# A nanobody against a Xanthomonadales DUF4224 protein

The starting design is a nanobody that meets its target, a DUF4224 domain-containing protein from Xanthomonadales, with all three CDRs and part of its framework.

Target: MSALLTPDDLQALTHKRQPAAQIRELRRMGLQPIVRADGTPAITWDAVNARMQGQAAKPRPQLNLRAFQKAG

Starting nanobody: QVQLQESGGGLVQAGDSLRLSCTTSGSSFDINIIGWFRQAPGEEREFGASILWTGSPNYADSVKGRFTISRDNAKNTVYLQMNSLKAEDTAVYYCAAIGPDRAIGGIAPTYWGQGTQVTVSS

The predicted pose of the binder on its target:
């Protein structure tokens, strides 16, 4: 069972205090929080870790971008 | 503008402990998470552990119970204490700053250290 981010974790991660702002920031981070009945976000560390693992494991597509770009 | 420098790697025997250090410098206002990743030869980089600037840690299952991440904000340093090391822990260990990545959107490990080798002989 994966631990949820605490309210302090959410504030530290998003730099926002208000739940609606936190939800917007989490979504901009590529995360999909569940919105509780009281409007607060719920997200697990497993979800955050999976995002970080996925981004660390993927080759960056910059080689293809460089092949198509003209150097300034 | 964030630079990260790992230290503390080396050659040890199975069952030994090591402590890695990651010293950060430069602007860090966008950086909310420092993490340790590792890469064994022929493998993709694997998430190991991360820590929020507030000190809240989080671990991959593969290292849970054996590794402890901590930070000293006065020294801009994050530590990875590795206990009960096994041959399969042999890898280059990288620290990374995790924050917004404009090229792909969302959060990602956006700044990496050069890595420090940990070799565990059996």
């Amino acid at each position: 069972m994966s631990a949820l981010l605490t309210p302090d974790d959410l504030q530290a991660l998003t730099h926002k205090r208000q739940p609606a702002a936190q939800i917007r920031e989490l979504r901009r981070m590529g995360l999909q929080p569940i919105v509780r009945a009281d409007g607060t976000p719920a997200i697990t560390w497993d979800a955050v870790n999976a995002r970080m693992q996925g981004q660390a494991a993927k080759p960056r597509p910059q080689l293809n971008l460089r092949a198509f770009q003209k150097a300034g | 503008q964030v630079q990260l420098q790992e230290s503390g790697g080396g050659l040890v025997q199975a069952g030994d402990s090591l402590r890695l250090s990651c010293t950060t410098s430069g602007s860090s206002f966008d950086i909310n998470i420092i993490g340790w990743f590792r890469q064994a030869p022929g493998e993709e980089r694997e998430f190991g552990a991360s820590i929020l600037w507030t000190g809240s840690p989080n671990y991959a299952d593969s290292v849970k119970g054996r590794f402890t991440i901590s930070r000293d904000n006065a020294k801009n340093t994050v530590y990875l204490q590795m206990n009960s090391l096994k041959a399969e822990d042999t890898a280059v260990y990288y620290c990374a700053a995790i924050g917004p990545d404009r090229a792909i959107g969302g959060i990602a490990p956006t700044y990496w250290g050069q890595g420090t080798q940990v070799t565990v002989s059996s």

Numbering is sequential along each chain, with no antibody scheme. CDR1 lies against target L13 and H15, CDR2 covers target D9, A12, W45 and N49, and CDR3 and the framework share target M29 and the stretch from R51 onward.

All structures here, and all gains and losses in binding, are computed rather than measured. Each mutant is built on and compared with the best design so far, the reference.

## CDR2 and CDR3 against the helices

The first mutant combines L52G, N58Y, Y59F and G106I. Binder L52 rests on target D9, L13 and W45, while N58 touches target W45 and hydrogen-bonds to target N49. Y59 grazes that asparagine, and G106 pairs backbones with target R28. Swapped into the reference, these changes severely impair predicted binding. No reliable pose emerges; losing the leucine's hydrophobic bulk is one plausible cause.

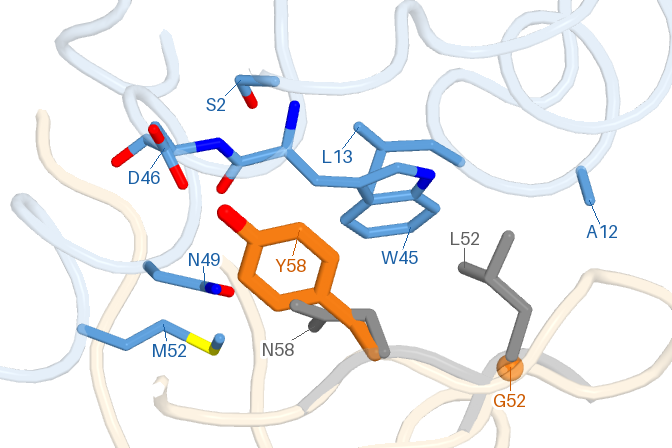
N58Y and L52G on the earlier pose near target L13, W45 and N49, with old side chains gray, new ones orange and target residues blue. Only one of the repeated predictions is pictured each time, with dashes for its possible hydrogen bonds; some don't hold up in repeat predictions, and the text doesn't count them.

Next come I33R, S56Y, G106S and I107V. Binder I33 touches target L13, S56 hydrogen-bonds to target D9, G106 meets target R28, and I107 lies against target M29 and R51. With these, the binder is expected to bind far less avidly. The model cannot place it confidently, perhaps because a charge now faces a nonpolar surface.

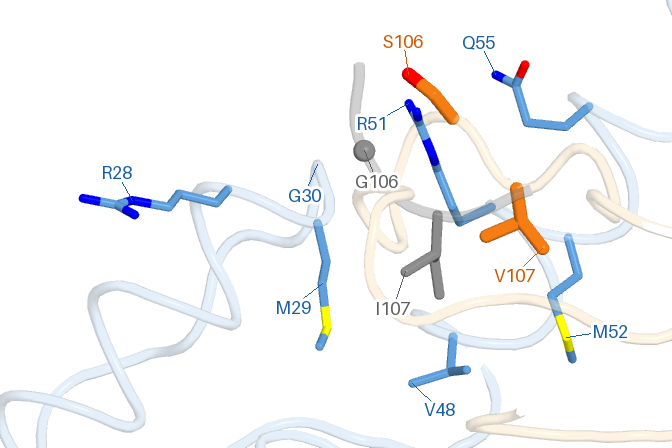
I107V and G106S on the earlier pose, near target R28, M29 and R51.

Y59M, I98L and I104V replace binder residues touching target N49 (lightly), M52 and Q55, respectively. Predicted binding stays put. L98 reaches target M29 and R51 as well as M52, but the other two make no lasting contact, and binder F47 loses target M52 as the pose shifts. Gains and losses may cancel.

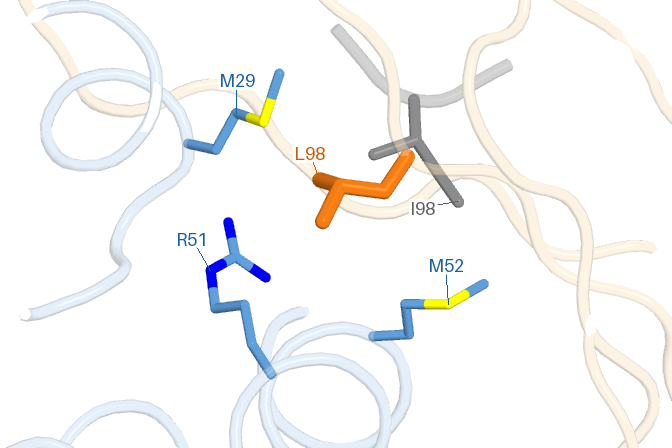
I98L with target M29, R51 and M52.

Consider I33V, S56I and G105A, at positions that touch target L13, hydrogen-bond to target D9 and bond through the backbone to target R51. Together they worsen computed binding. In a shifted pose V33 adds target M52, but both hydrogen bonds go. Isoleucine offers a carboxylate no donor, which may contribute.

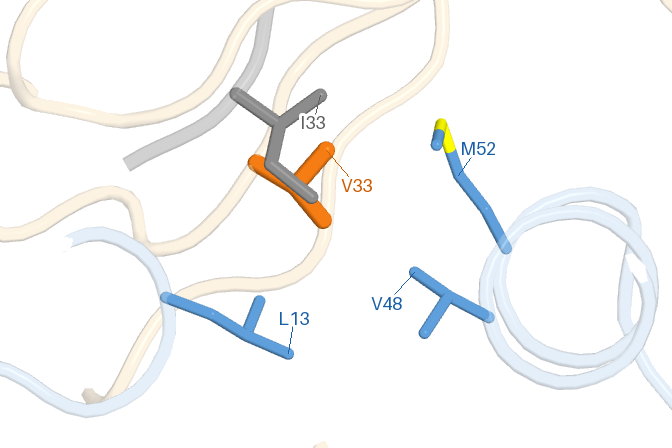
I33V with target L13, V48 and M52.

I107L alone changes the residue that contacts target M29 and R51 through both side chain and backbone. It leaves an about equally good binder in the model. Leucine adds target L31 and M52 but gives up the backbone bonds, apparently an even trade.

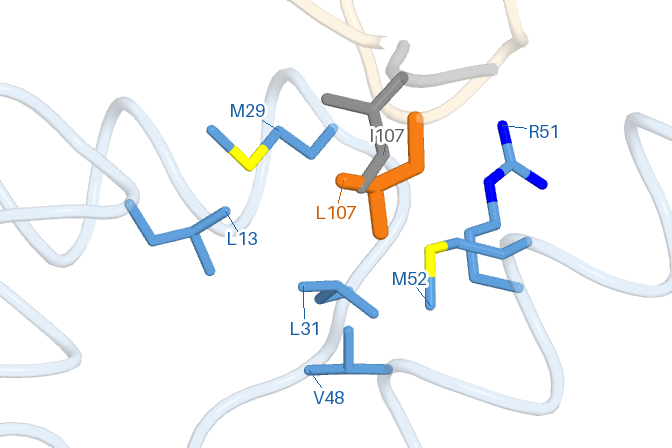
I107L with target M29, L31, R51 and M52.

G105S, A108N and P109V alter a segment where G105 bonds to target R51, A108 and P109 touch target Q55, and P109 also reaches target A56 and R60. Swapped in, they hardly alter predicted binding. The pose shifts, S105 and V109 largely disengage, and N108 bonds through its backbone to target R28 and R51. This loop seems to have several comparable arrangements.

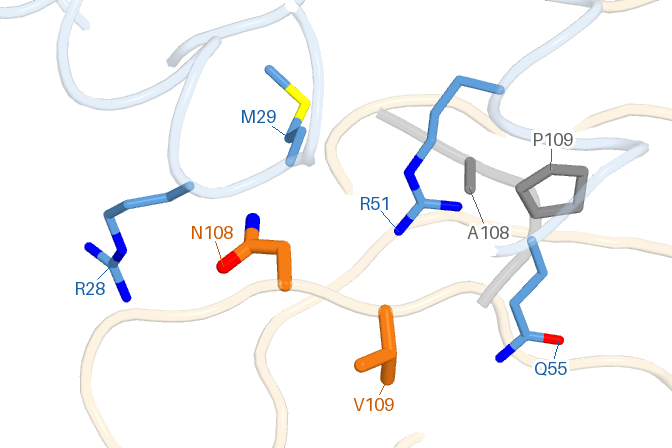
A108N and P109V, with the old binder laid onto the new pose, near target R28, M29, R51 and Q55.

## CDR3 and the methionine patch

Of P57A, I98L and A103R, only I98L replaces a steady contact, with target M52. With all three, the binder is predicted to bind far more avidly, and this mutant becomes the reference. The pose shifts, L98 spans target M29, R51 and M52, and binder S50 gains a hydrogen bond to target N49. A57 and R103 make no regular contact. Since L98 made the same contacts earlier without a net gain, they do not fully explain this result.

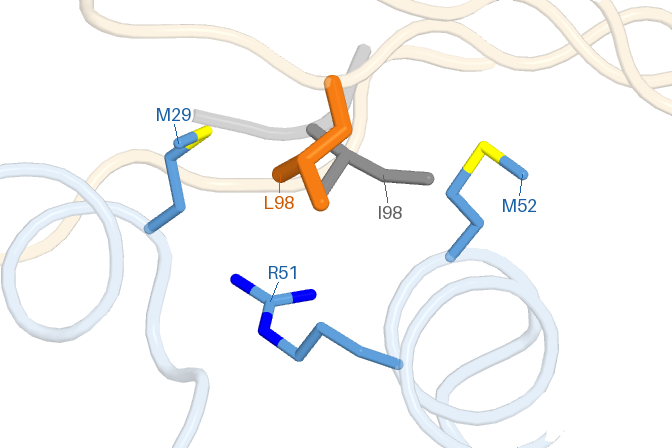
I98L against target M29, R51 and M52.

S50Y, G99I, P100R and R102H follow. Binder S50 bonds to target N49, P100 and more faintly G99 touch target M29, and R102 sits near the like charge of target K16. Computed binding goes down sharply. Y50 keeps its bond and adds target W45 and M52, but the other three lose contact and binder N32 and I33 slip off target L13. The larger side chains may push the binder out of register.

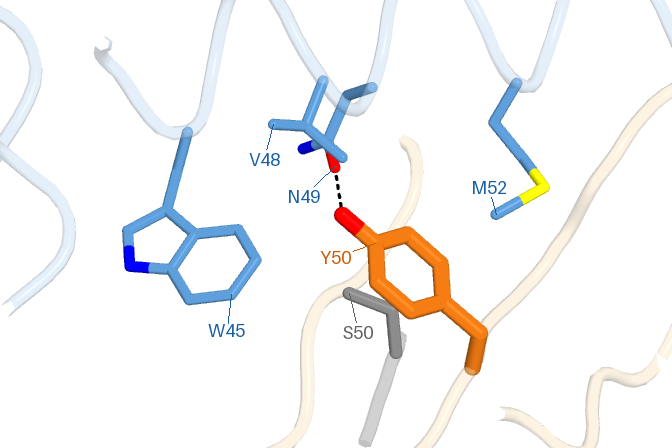
S50Y with target W45, N49 and M52.

Consider L52N, L98N and G106K. Binder L52 covers target D9, A12, L13 and W45, L98 covers target M29, R51 and M52, and G106 brushes target R28. Predicted binding worsens greatly, with no credible pose. Polar amides probably make poor substitutes for leucines on these largely hydrophobic patches.

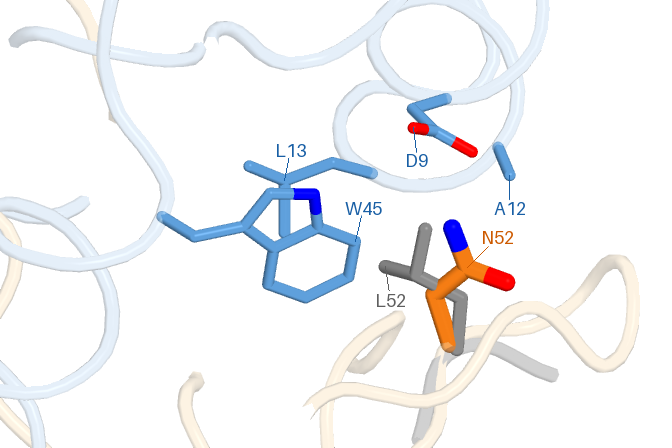
L52N on the earlier pose, near target D9, A12, L13 and W45.

S56N, G106Y and I107Y replace the serine bonded to target D9, the glycine skimming target R28 and an isoleucine now resting on target G30. They leave a much weaker binder in the model. N56 keeps the bond, while both tyrosines only skim the surface in a shifted pose, suggesting that the rings find no pocket.

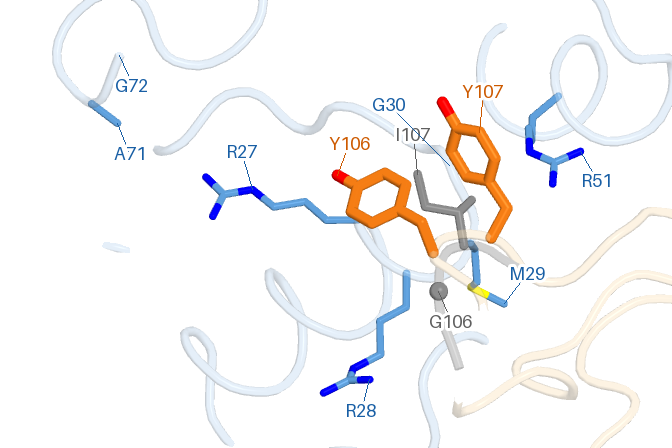
I107Y and G106Y near target R28, M29, G30 and R51.

Next are I33L, S56R, P100E and I104S. Binder I33 touches target L13 and M52, S56 bonds to target D9, P100 meets target M29, and I104 grazes target R28. Swapped into the reference, the set impairs predicted binding. The pose moves and R56 forms a salt bridge with target D9, but L33 loses target L13, S104 disengages and E100 approaches target E25. Repulsion between those glutamates may help outweigh the bridge.

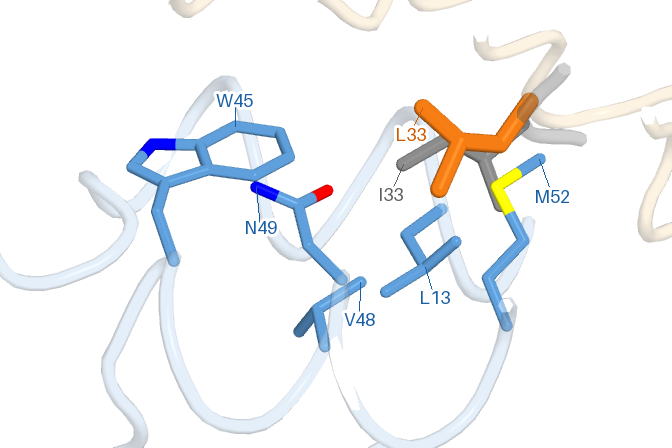
I33L with target L13, V48 and M52.

## CDR1 and the L13–H15 stretch

N32R changes one residue, an asparagine that touches target L13 and hydrogen-bonds to its backbone and to target H15. With it, the modelled binder binds more avidly, and it becomes the reference. R32 bonds to the backbone of target L13 and T14 and lies along target L13, H15 and M29, while binder I33 gains target V48. Arginine probably suits this site because its long stem covers nonpolar surface while its tip donates to backbone carbonyls.

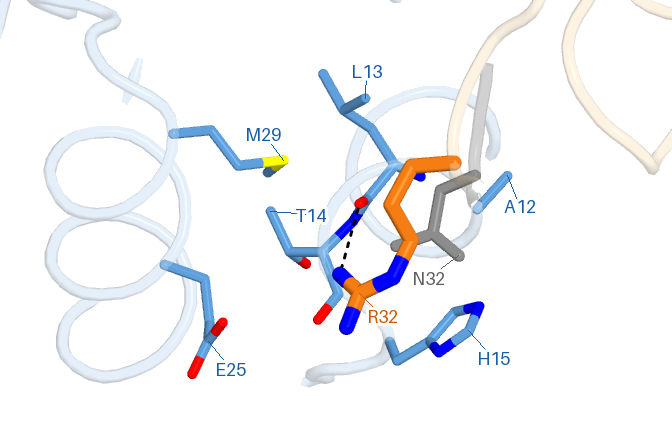
N32R with target L13, T14, H15 and M29.

R32K, S50T, S56P and A108I alter that arginine and the residues bonded to target N49, D9 and R51, respectively. Predicted binding falls steeply. T50 keeps its bond and I108 adds target R28 and M29, but K32 loses the backbone bonds and target M29, and P56 cannot donate to target D9. Positive charge alone seems unable to reproduce the arginine's contacts.

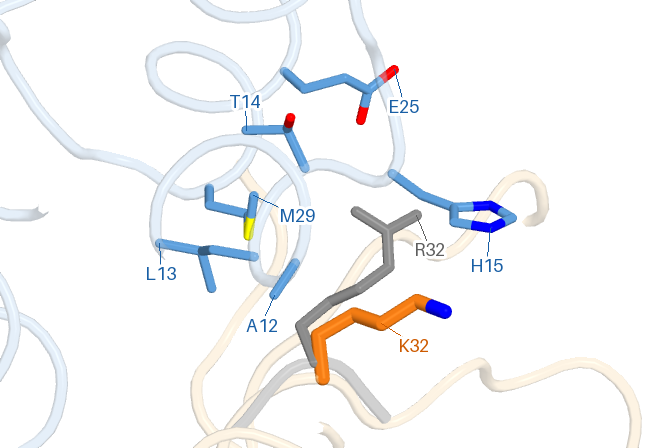
R32K with target L13, T14, H15 and M29.

Consider I33R by itself, where the isoleucine sits among target L13, V48 and M52. It worsens computed binding drastically, and no trustworthy pose remains. Burying a long, charged side chain in this hydrophobic site is the likely cost, and could also account for the earlier mutant carrying it.

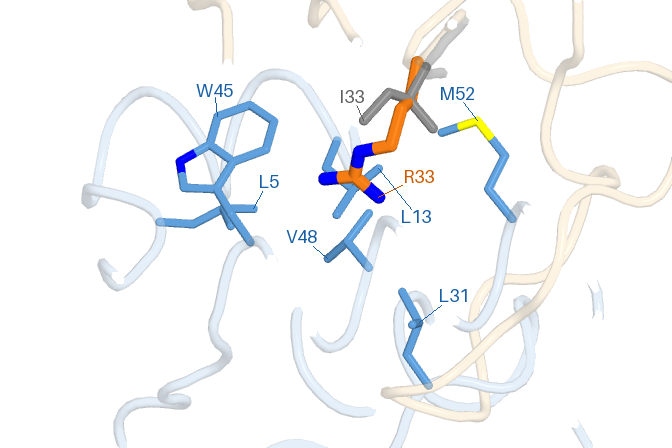
I33R on the earlier pose, near target L13, V48 and M52.

F29S, R32N, L98H and P100Y come together. Binder F29 has no steady partner, R32 holds target L13 through H15 and M29, L98 touches target R51 and M52, and P100 touches target M29. They leave a far weaker predicted binder. Y100 reaches target E25 and R28, but N32 gives up target T14 and M29, and H98 loses target M52. Uncovering the methionines probably matters.

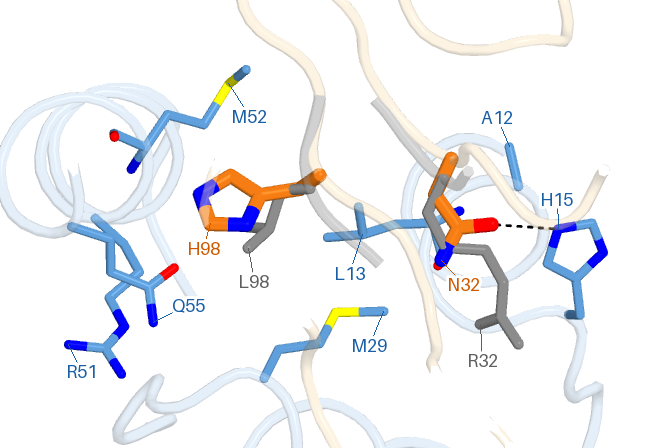
R32N and L98H with target L13, H15, M29, R51 and M52.

## The CDR2 edge and the end of CDR3

T54N, P100Y and P109Y replace a light touch on target A12, a contact with target M29 and a light touch on target R51. Swapped in, they strongly impair computed binding. N54 bonds to target D9 and the backbone of D8, and Y109 meets target M52 and Q53. However, the pose shifts, Y100 finds no partner, and binder R32 and I33 lose contacts, which may outweigh the additions.

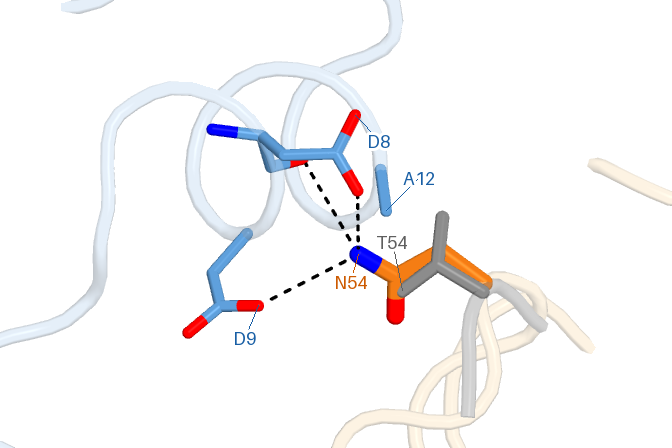
T54N, with the old binder laid onto the new pose, near target D8, D9 and A12.

Next are I34V, S56L, N58T and P100N. Binder I34 grazes target M52, S56 bonds to target D9, N58 engages target W45 and N49, and P100 touches target M29. With these, the binder is expected to bind much less avidly. V34 and T58 keep their predecessors' contacts, but L56 turns to target W45 and N100 to target R28. Weaker holds on target D9 and M29 are plausible causes.

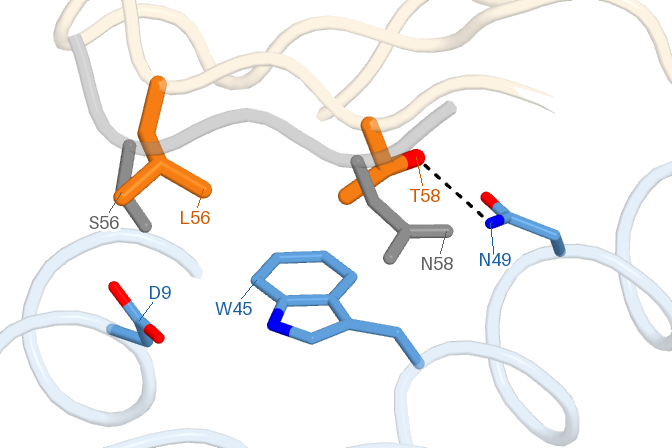
N58T and S56L with target D9, W45 and N49.

I34T, W53G, T54N and P109Y alter binder W53, which rests on target A12, and residues in glancing contact with target M52, A12 and R51. Predicted binding goes up, making this the reference. N54 again bonds to target D8 and D9, Y109 lies against target Q55, and binder L98 and A108 gain target M29; T34 and G53 make only faint contact. T54N and P109Y also appeared in a much weaker predicted binder, so context seems to matter and no single substitution earns the credit.

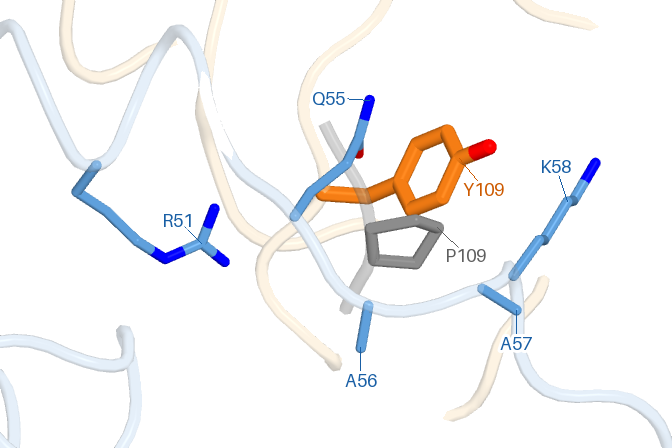
P109Y with target R51, Q55 and A56.

Consider R32N, I33A and Y109G. Binder R32 now also forms a salt bridge with target E25, I33 touches target V48 and M52, and Y109 touches target Q55. The combination worsens modelled binding. In a shifted pose N32 loses target T14, H15 and E25, A33 retains only target M52, and G109 just brushes target R51. The shorter side chains presumably leave too much surface uncovered.

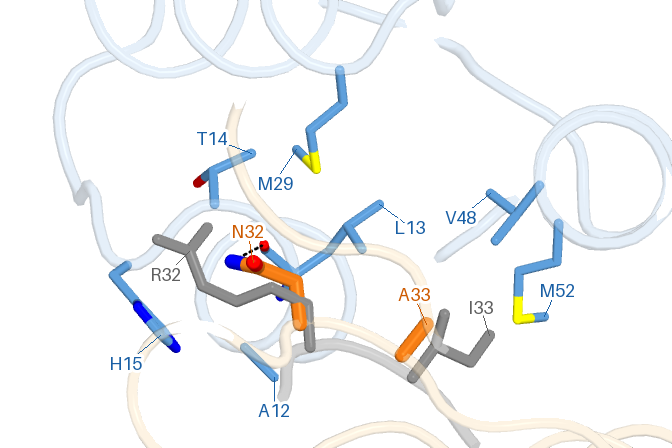
R32N and I33A with target L13, T14, H15, V48 and M52.

## The whole interface

The best design carries N32R, I34T, W53G, T54N, P57A, I98L, A103R and P109Y. Its interface is modelled confidently, and it is predicted to bind far better than the start.

Final nanobody: QVQLQESGGGLVQAGDSLRLSCTTSGSSFDIRITGWFRQAPGEEREFGASILGNGSANYADSVKGRFTISRDNAKNTVYLQMNSLKAEDTAVYYCAALGPDRRIGGIAYTYWGQGTQVTVSS

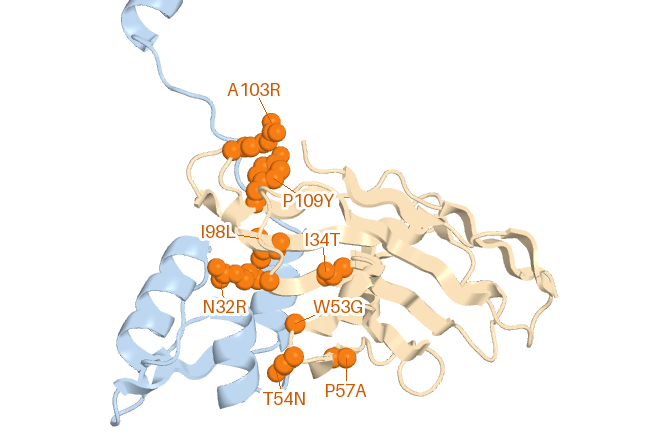
The final complex, with the target pale blue, the binder pale orange and side chains that differ from the start as orange spheres.

The predictions favor hydrophobic cover for target L13, M29, W45, V48 and M52, supplied by binder I33, L52 and L98, with framework F37 alongside. At binder position 32 they favor arginine, which reaches the backbone of target L13 and T14 as well as target H15 and E25. They also favor compact hydrogen-bonding residues in CDR2: N54 and S56 for target D9, and S50 and N58 for target N49. Binder position 107 accepts isoleucine or leucine, at least in the starting pose.

The clearest thing to avoid is arginine at binder position 33. On weaker evidence, since these substitutions came in groups, the predictions also disfavor polar replacements for binder L52 and L98, replacing S56 or P100, and bulky residues at binder positions 50 and 106.